The target is an ArsR family transcriptional regulator from Thermoprotei.

Target sequence: MVKIKIEDVLPSGERISITLEGREVNKRRIMQILDLLKIMGSPPSFKEEKLGETIWRIIVENYGDGSWFTSRELLLSLERELGINVKLNTVATYLLRFYRRGLLERDKVSGYGIKYRLKAFSTTLT

Starting nanobody, numbered sequentially along the chain: QVQLVESGGGSVQAGGSLRLSCAASGRTRSILIVAWFRQAPGKERENVAVIFWKGGRTYYAESVKGRFTISRDNAKNTVYLQMNSLKPEDTAVYYCAAQDPYEYYRNGGKGFAYWGQGTQVTVSS

In silico complex, binder last:
Amino acid sequence: MVKIKIEDVLPSGERISITLEGREVNKRRIMQILDLLKIMGSPPSFKEEKLGETIWRIIVENYGDGSWFTSRELLLSLERELGINVKLNTVATYLLRFYRRGLLERDKVSGYGIKYRLKAFSTTLT
Amino acid sequence: QVQLVESGGGSVQAGGSLRLSCAASGRTRSILIVAWFRQAPGKERENVAVIFWKGGRTYYAESVKGRFTISRDNAKNTVYLQMNSLKPEDTAVYYCAAQDPYEYYRNGGKGFAYWGQGTQVTVSS
């Protein structure tokens, strides 16, 4: 009977303990568990980075000429062109983040929402 | 990869005109923005004009508005800077630069991925 115990503390502070028991312990199984621990230690923002990059690419493809767009228009593009189903609030949040990062400029439409476009010039390039 | 080659620099009297060219080659479809920068002796490099590769929207530094025009020739993959009413303070090395969408996203609009070698413009009194 072979018993192997793998213990770790994730970046979240969570403790993990995994025990394998048997007449023989499979090396592939141990490597799979170590790979899983690497994945579980990955920050949650990895999925958000992928979506943000995808949203940015659609902005460039559809509005790369500097034309105005809304979060609603961009949501429709994500659904229609890429089959991505996210909430309007999610799209709006990414657009606000892009604006705060200096990638977009915006204009508030009276009572009806916010329009965005690619920022034409950055003074930080000196 | 994108390569940029400037040309058209030279010497001119104040009040004269020059046209700079920036010929792009390689993966030009990855270009989001093309800009002209200039650097005078002892000064920091400054942005002069910007054009969006798609659609042609433009931006100018206040010091050159009304005198300089940036444009793009789709058939030649070339961006131009037409400089009119030149002044001695326009004397500088002029660089063209290009930004691709990924680098623009990663750096928050702060950097350009590709640069030309520069072309000297000298404006005498």
């Amino acid at each position: 009977m072979v018993k192997i115990k793998i213990e770790d503390v994730l970046p979240s502070g969570e403790r993990i303990s995994i025990t394998l028991e048997g007449r023989e312990v499979n090396k592939r199984r141990i490597m799979q568990i170590l790979d899983l621990l690497k994945i579980m230690g990955s920050p949650p923002s990895f999925k958000e980075e992928k979506l943000g990059e995808t949203i940015w690419r659609i902005i460039v493809e559809n509005y790369g000429d500097g034309s105005w767009f809304t979060s609603r228009e961009l949501l429709l593009s994500l659904e229609r062109e890429l089959g991505i189903n996210v909430k309007l609030n999610t799209v709006a949040t990414y657009l606000l983040r892009f604006y705060r990062r200096g990638l977009l400029e915006r204009d508030k439409v009276s009572g009806y929402g916010i329009k965005y476009r690619l920022k034409a010039f950055s003074t930080t390039l000196t | 990869q994108v390569q940029l080659v400037e040309s058209g620099g030279g010497s001119v009297q104040a009040g004269g005109s020059l046209r700079l060219s920036c010929a792009a080659s390689g993966r030009t479809r990855s270009i989001l923005i093309v800009a002209w920068f200039r650097q005078a002796p002892g000064k920091e490099r400054e942005n002069v004009a910007v054009i969006f590769w798609k659609g042609g929207r433009t931006y100018y530094a206040e010091s050159v508005k009304g005198r300089f025009t940036i444009s793009r020739d789709n058939a030649k993959n070339t961006v131009y800077l037409q400089m009119n009413s030149l002044k001695p303070e326009d004397t500088a090395v002029y660089y063209c630069a290009a930004q691709d969408p990924y680098e623009y996203y990663r750096n928050g609009g702060k950097g350009f991925a590709y640069w030309g070698q520069g072309t000297q413009v000298t404006v005498s009194s």

However plausible they seem, the structures and binding effects described here are all computed, not measured.

## Round 1: positions 59 and 108

Tyr59→Ile/Gly108→Met leaves predicted affinity essentially unchanged, and the starting nanobody remains the baseline, the best design so far. In CDR2, Tyr59 rests against target Phe121, whereas isoleucine only grazes Ala120. In CDR3, methionine at 108 skims target Arg101 and Leu103 just as glycine does. The Tyr59 contact may be dispensable, although the two edits could offset each other.

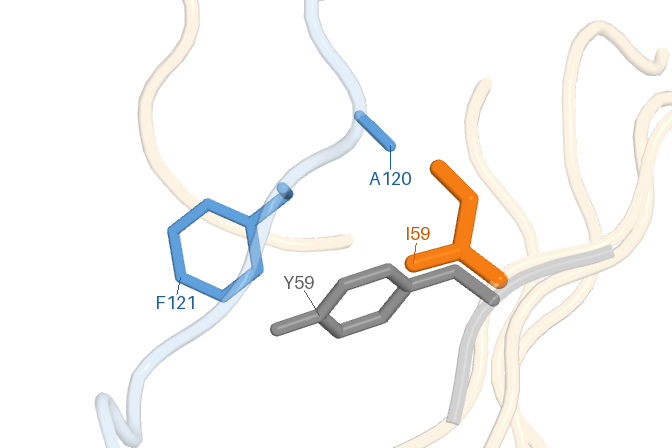
Tyr59→Ile beside target Ala120 and Phe121, with the old side chain gray, the new one orange and target residues blue. These views use one predicted model apiece and draw its polar contacts as dashes; the text goes by what most predictions agree on, which may be fewer bonds.

## Round 2: positions 54 and 105

Lys54→Gly/Tyr105→Ser comes out far behind in the prediction. In the baseline, CDR2 Lys54 hydrogen-bonds to the backbone of target Glu61. CDR3 Tyr105 lies against target Glu53, Trp56, Phe98 and Leu103, while its backbone hydrogen-bonds to Arg101. The variant cannot be placed reliably on the target, plausibly because glycine has no side chain and serine cannot cover a ring's worth of surface.

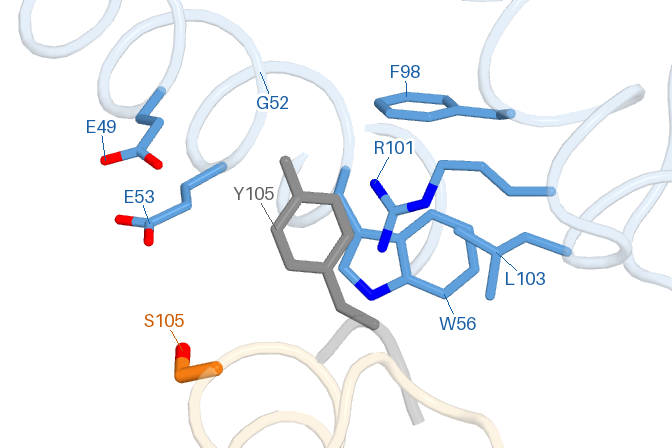
Tyr105→Ser, overlaid on the baseline pose, near target Glu53, Trp56, Phe98 and Leu103.

## Round 3: positions 55 and 105

Gly55→Leu/Tyr105→His is expected to reduce affinity sharply. Gly55 in CDR2 only brushes target Asp65, and leucine may crowd that spot or strain the binder's loop. Histidine keeps a ring at 105, but a smaller, more polar one. With no dependable model of the complex, either edit could be responsible.

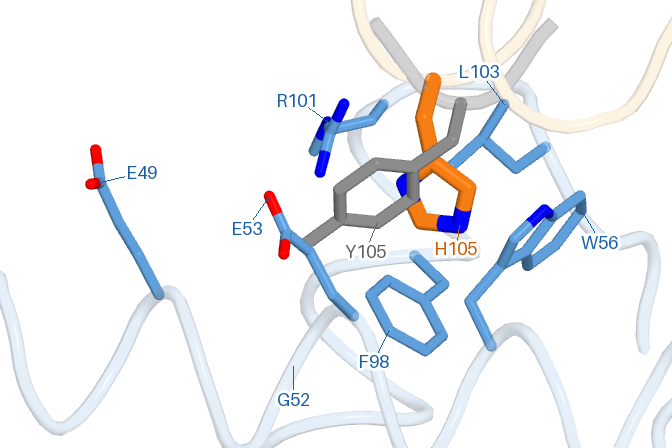
Tyr105→His, overlaid on the baseline pose, near target Trp56, Phe98 and Arg101.

## Round 4: positions 54 and 55

With Lys54→His/Gly55→Tyr, predicted affinity is much lower. The binding mode becomes uncertain even though CDR3 is unedited. Histidine may lack lysine's reach to the backbone of target Glu61, and tyrosine puts bulk where glycine sits beside target Asp65. This part of CDR2 appears sensitive too.

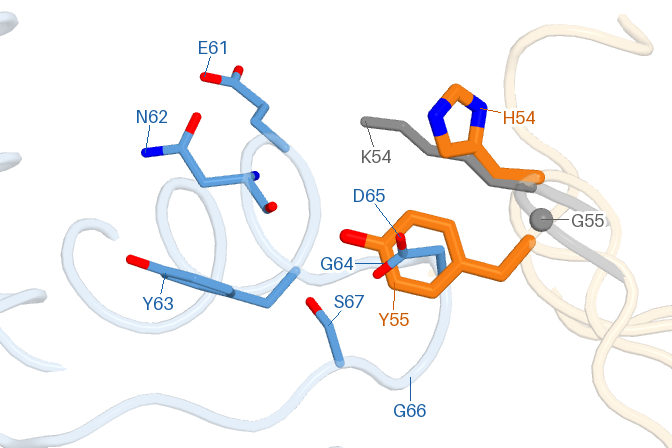
Lys54→His/Gly55→Tyr, overlaid on the baseline pose, beside the target segment from Glu61 to Ser67.

## Round 5: positions 102 and 105

Tyr102→Phe/Tyr105→Ser underperforms badly in silico. Binder Tyr102, in CDR3, leans on target Arg57 and hydrogen-bonds to it; phenylalanine keeps the ring but lacks the hydroxyl. No reliable complex emerges. Since serine at 105 also accompanies the large drop in round 2, the result says little about that hydroxyl.

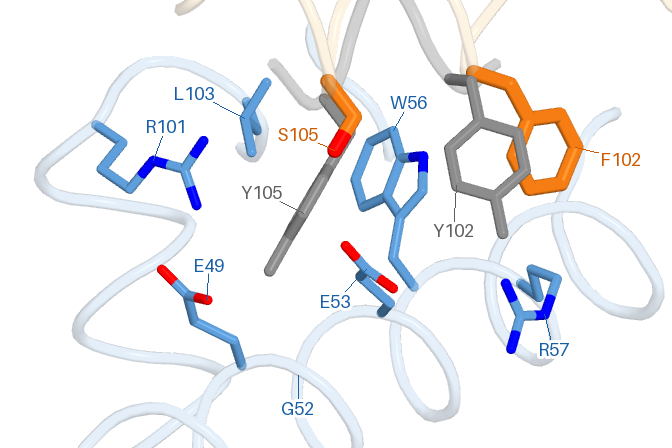
Tyr102→Phe/Tyr105→Ser, overlaid on the baseline pose, with target Trp56, Arg57 and Arg101.

## Round 6: positions 52 and 57

The Phe52→Val/Arg57→Ser variant is expected to be a weaker binder. In the baseline CDR2, Phe52 covers target Leu118 and Ala120. Binder Arg57 forms a salt bridge with target Glu105 and lies against the like-charged Arg117. Serine would remove attraction and repulsion together, while valine offers less nonpolar reach. The variant's placement is too uncertain to show which matters.

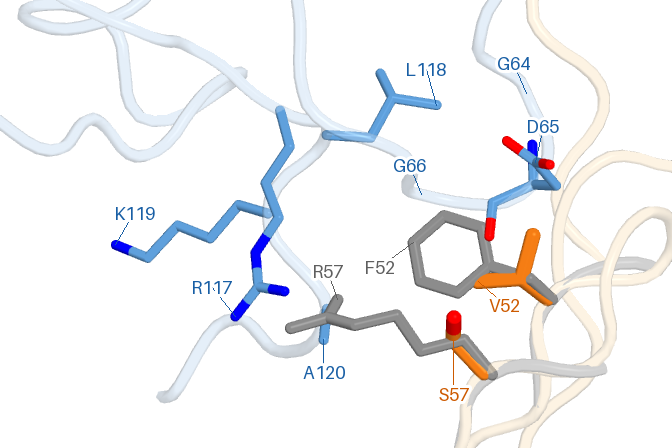
Phe52→Val/Arg57→Ser, overlaid on the baseline pose, near target Arg117, Leu118 and Ala120.

## Round 7: positions 102 and 105

Tyr102→Trp/Tyr105→Val falls well behind in the prediction. Tryptophan brings a larger ring to the position facing target Arg57, and valine is probably too short to span Tyr105's site between target Glu53, Trp56 and Phe98. Without a trustworthy pose, these remain inferences from the baseline.

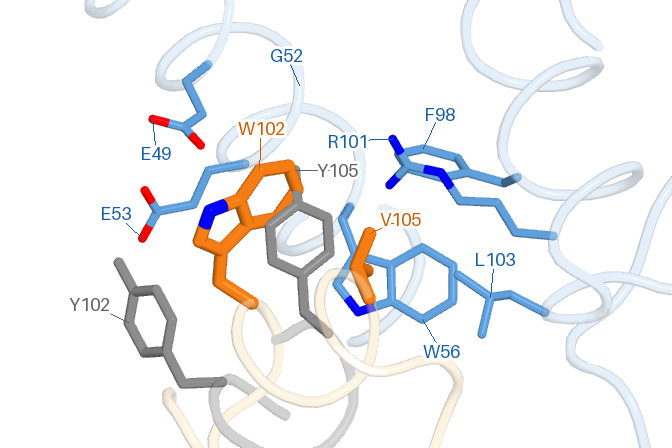
Tyr102→Trp/Tyr105→Val with target Glu53, Trp56, Phe98 and Arg101.

## Round 8: positions 59 and 102

Predicted affinity is lower for Tyr59→Lys/Tyr102→Pro. Lysine puts a charge where tyrosine meets target Phe121. Proline cannot reproduce Tyr102's side-chain hydrogen bond to target Arg57, and it constrains the CDR3 backbone right after binder Pro101. Either change could explain why the model settles on no clear binding mode.

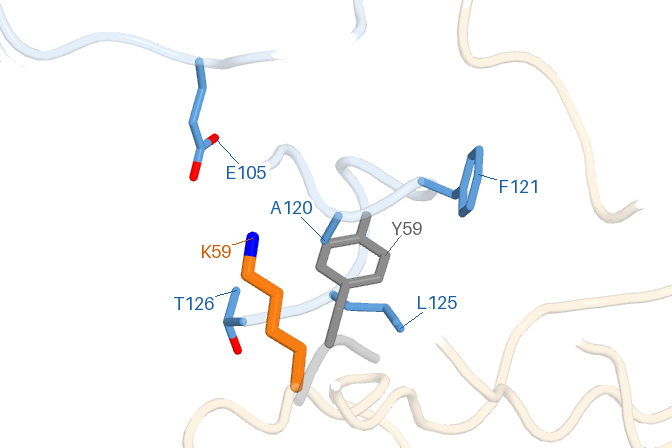
Tyr59→Lys with target Glu105, Ala120 and Phe121.

## Round 9: positions 54 and 111

Lys54→Gly/Gly111→Ile is expected to be a far weaker binder, and its position on the target is unresolved. Glycine again removes the side chain that reaches the backbone of target Glu61. Isoleucine replaces a flexible CDR3 residue that just touches target Leu125. Every replacement of Lys54 so far accompanies a large loss, though always alongside another edit.

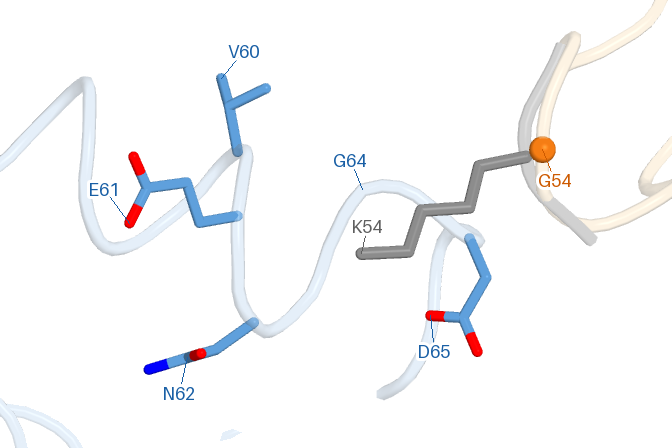
Lys54→Gly, overlaid on the baseline pose, near target Glu61, Gly64 and Asp65.

## Round 10: position 104

Tyr104→Met comes out ahead in the prediction and becomes the baseline. This CDR3 residue contacts target Trp56 and Leu103 both before and after the edit. However, the nanobody shifts, and Leu32 in its CDR1 now meets target Gly64. A flexible nonpolar chain may fit this hydrophobic surface more easily than a rigid ring, letting the rest of the binder settle.

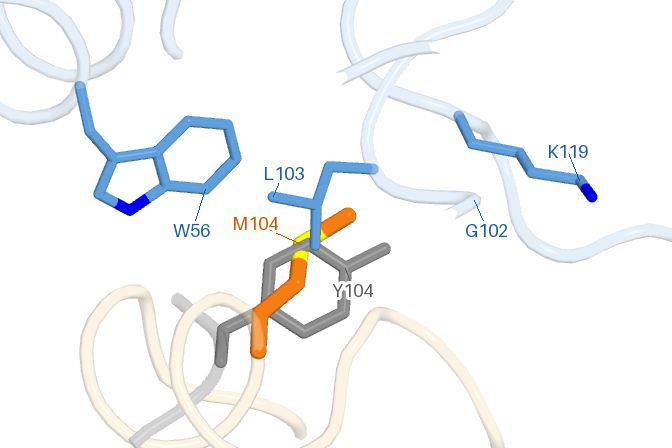
Tyr104→Met against target Trp56 and Leu103.

## Round 11: position 105

Tyr105→His, alone on the Met104 baseline, gives much lower predicted affinity. Histidine keeps the packing against target Trp56 and Phe98 and the backbone hydrogen bond to Arg101, but loses contact with Glu53. This single edit shows that the side chain itself matters. Tyrosine's greater length and less polar ring probably suit this helical surface better.

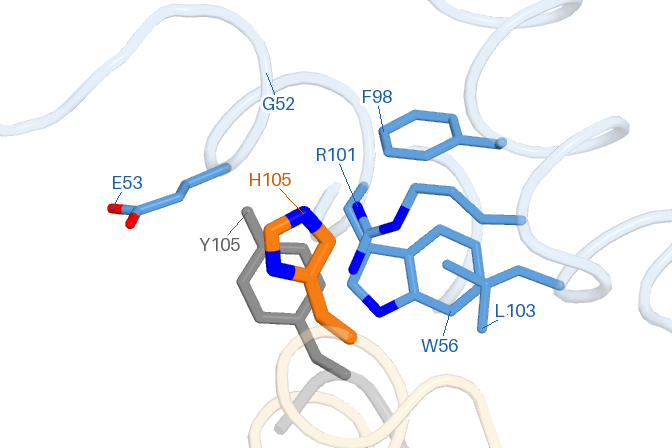
Tyr105→His among target Glu53, Trp56, Phe98 and Arg101.

## Round 12: positions 33 and 112

Ile33→Phe/Phe112→Tyr is expected to enhance affinity, and both edits are carried forward. In CDR1, Ile33 merely grazes target Lys119, while phenylalanine packs against Ala120. In CDR3, position 112 trades contact with target Phe121 for a hydrogen bond to the Ala120 backbone, which tyrosine's hydroxyl can supply.

The pose also moves: binder Asn47 gains contact with Phe121 and Val50 with both Ala120 and Phe121, while Tyr59 leaves Ala120. A closer grip on this target loop is a likely explanation, but the credit belongs to the pair.

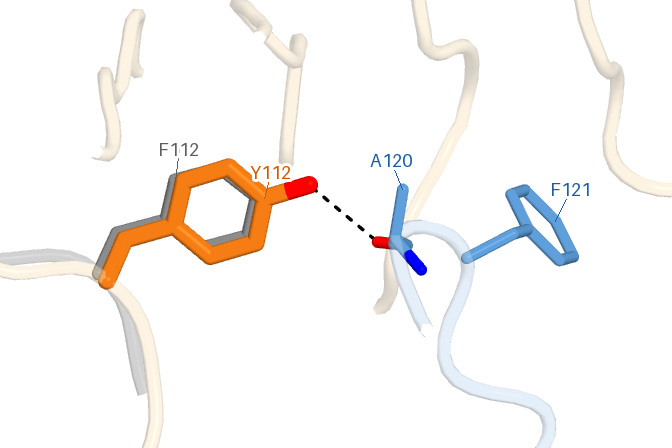
Phe112→Tyr beside target Ala120 and Phe121.

## Round 13: positions 32 and 108

Leu32→Asp/Gly108→Ala underperforms by a wide margin in silico and yields no credible complex. Binder Leu32 now sits against target Gly64 and Leu118, which offer no positive charge to compensate a buried carboxylate. Aspartate is the likelier cause, since alanine adds only a methyl group at a peripheral position, but the edits are not separated.

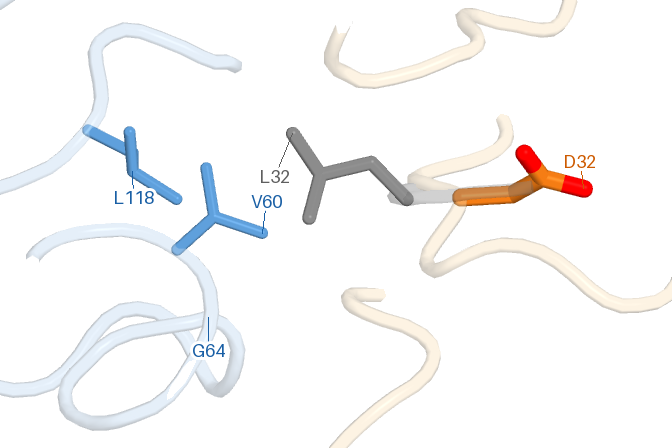
Leu32→Asp, overlaid on the baseline pose, near target Val60, Gly64 and Leu118.

## Round 14: positions 33 and 112

Phe33→Leu/Tyr112→Phe is expected to reduce affinity. Leucine loses the packing on target Ala120 and only brushes Lys119. Phenylalanine at 112 gives up the hydrogen bond to Ala120 and returns to Phe121. A backbone hydrogen bond between binder Gly109 and target Arg101 also disappears. This near reversal of round 12 supports the Phe33/Tyr112 pair without distinguishing its members.

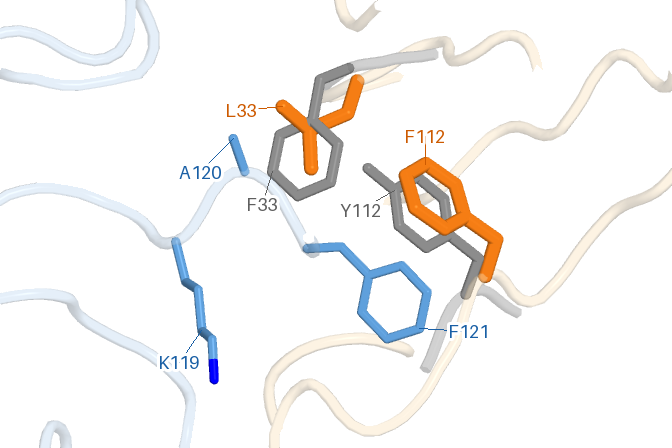
Phe33→Leu/Tyr112→Phe along target Lys119, Ala120 and Phe121.

## Round 15: positions 105 and 108

The Tyr105→Met/Gly108→Ile variant comes out behind in the prediction. Methionine keeps contact with target Trp56 and Phe98 and adds Leu103, but loses Gly52, Glu53 and the baseline's hydrogen bonds to Arg101 and the Glu53 backbone. Isoleucine packs against target Arg101, while binder Gly109 loses its bond to that residue. Methionine seems to replace only part of what tyrosine supplies.

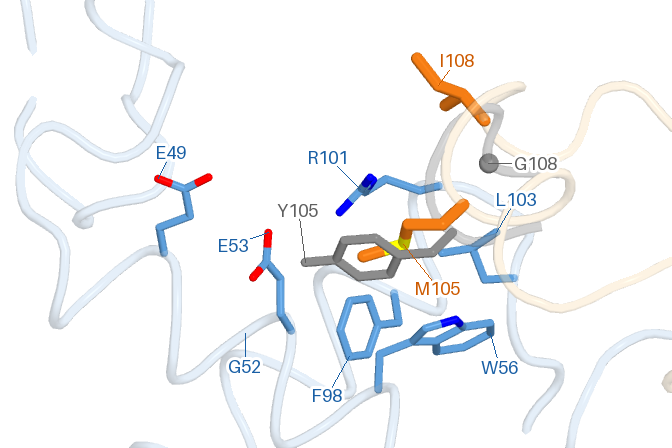
Tyr105→Met/Gly108→Ile with target Glu53, Trp56, Phe98, Arg101 and Leu103.

## Round 16: positions 52 and 105

For Phe52→Arg/Tyr105→Ser, predicted affinity is far lower. Binder Phe52 currently lies between target Gly64, Asp65 and Gly66 on one side and Leu118 and Ala120 on the other. Arginine brings charge to that partly nonpolar site, but no reliable pose shows how it is accommodated. Losing the Tyr105 ring could explain the drop by itself.

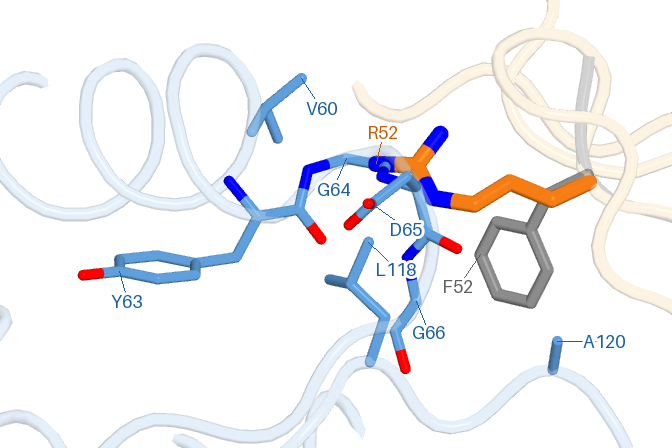
Phe52→Arg, overlaid on the baseline pose, near target Asp65, Leu118 and Ala120.

## Round 17: positions 52 and 108

Phe52→Leu/Gly108→Asp outperforms the baseline in silico and replaces it. Aspartate turns glycine's glancing contact with target Arg101 into packing and a salt bridge. Leucine keeps only target Asp65 among Phe52's partners, but binder Phe33 now reaches Leu118, and Tyr59 moves from target Arg117 to Ala120.

There are apparent costs: binder Gly109 loses its backbone bond to Arg101, and binder Arg57 approaches the like-charged Arg117. The salt bridge is an appealing explanation for the net gain, although neither edit is tested alone.

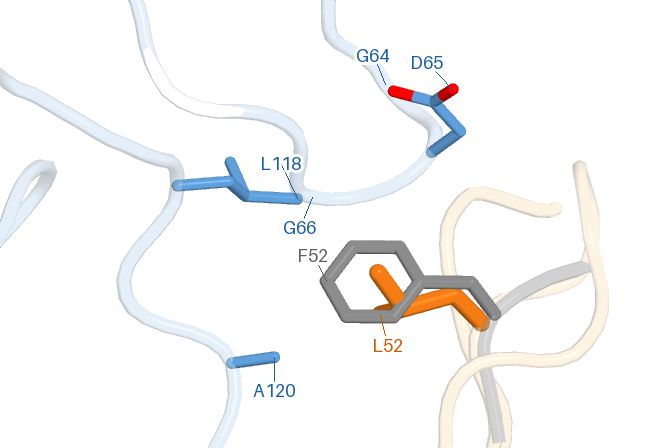
Phe52→Leu with target Gly64, Asp65, Gly66, Leu118 and Ala120.

## Round 18: positions 105 and 108

Tyr105→Asp/Asp108→Ser is expected to weaken binding greatly, and the baseline stands. Aspartate puts a short, charged side chain where tyrosine covers target Trp56 and Phe98, close to the acidic Glu53. Serine cannot keep the salt bridge to target Arg101. Both changes plausibly contribute, though the variant has no well-defined pose.

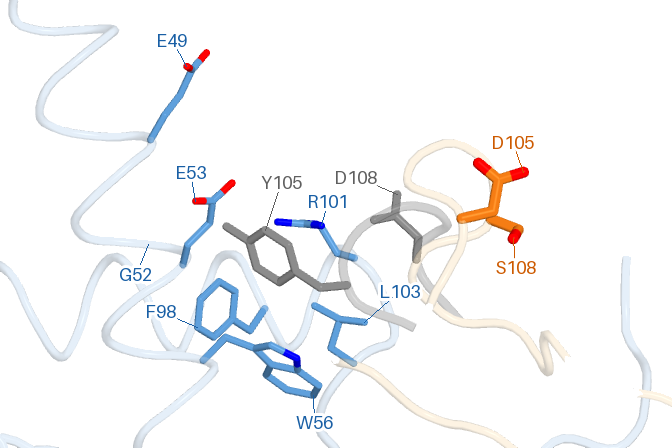
Tyr105→Asp/Asp108→Ser, overlaid on the baseline pose, near target Glu53, Trp56, Phe98 and Arg101.

## The final design

The best design is that of round 17, carrying Ile33→Phe/Phe52→Leu/Tyr104→Met/Gly108→Asp/Phe112→Tyr. Its predicted affinity is far higher than that of the starting nanobody, and its interface is modelled with confidence.

Final sequence: QVQLVESGGGSVQAGGSLRLSCAASGRTRSILFVAWFRQAPGKERENVAVILWKGGRTYYAESVKGRFTISRDNAKNTVYLQMNSLKPEDTAVYYCAAQDPYEMYRNDGKGYAYWGQGTQVTVSS

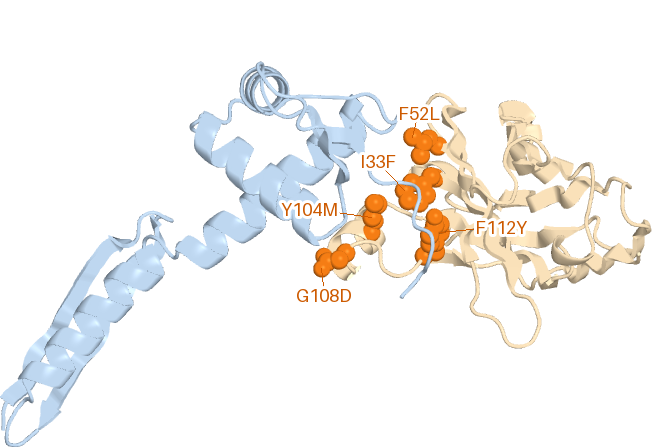
The final complex, with the target pale blue, the binder pale orange and side chains that differ from the start as orange spheres.

## What the predictions favor

On the target's helical face, the predictions favor tyrosine at binder position 105, spanning target Gly52, Glu53, Trp56, Phe98, Arg101 and Leu103. Beside it, they favor a flexible hydrophobe, Met104, against target Trp56, Leu103 and Leu118. These two preferences rest on single edits. Binder Pro101 adds a backbone hydrogen bond to Trp56, and an acidic residue at 108 complements target Arg101.

Along the target stretch from Leu118 to Leu125, the favored surface is largely nonpolar. Binder Leu32 and Phe33 cover Leu118, while Phe33, Val50 and Tyr59 meet Ala120, and Val50, Tyr59 and framework Asn47 meet Phe121. Tyr112 ends up against Leu125 with framework Phe37 and Trp115, so its earlier hydrogen bond to Ala120 may not be essential. In CDR2, leucine serves at 52 in company with Asp108, and Lys54 and Arg57 hydrogen-bond to the backbones of target Glu61 and Asp65, respectively.

Above all, the predictions argue against replacing Tyr105, since every variant that does so falls behind. On the weaker evidence of paired edits, they also discourage removing Lys54, adding bulk at Gly55 and putting a negative charge at position 32.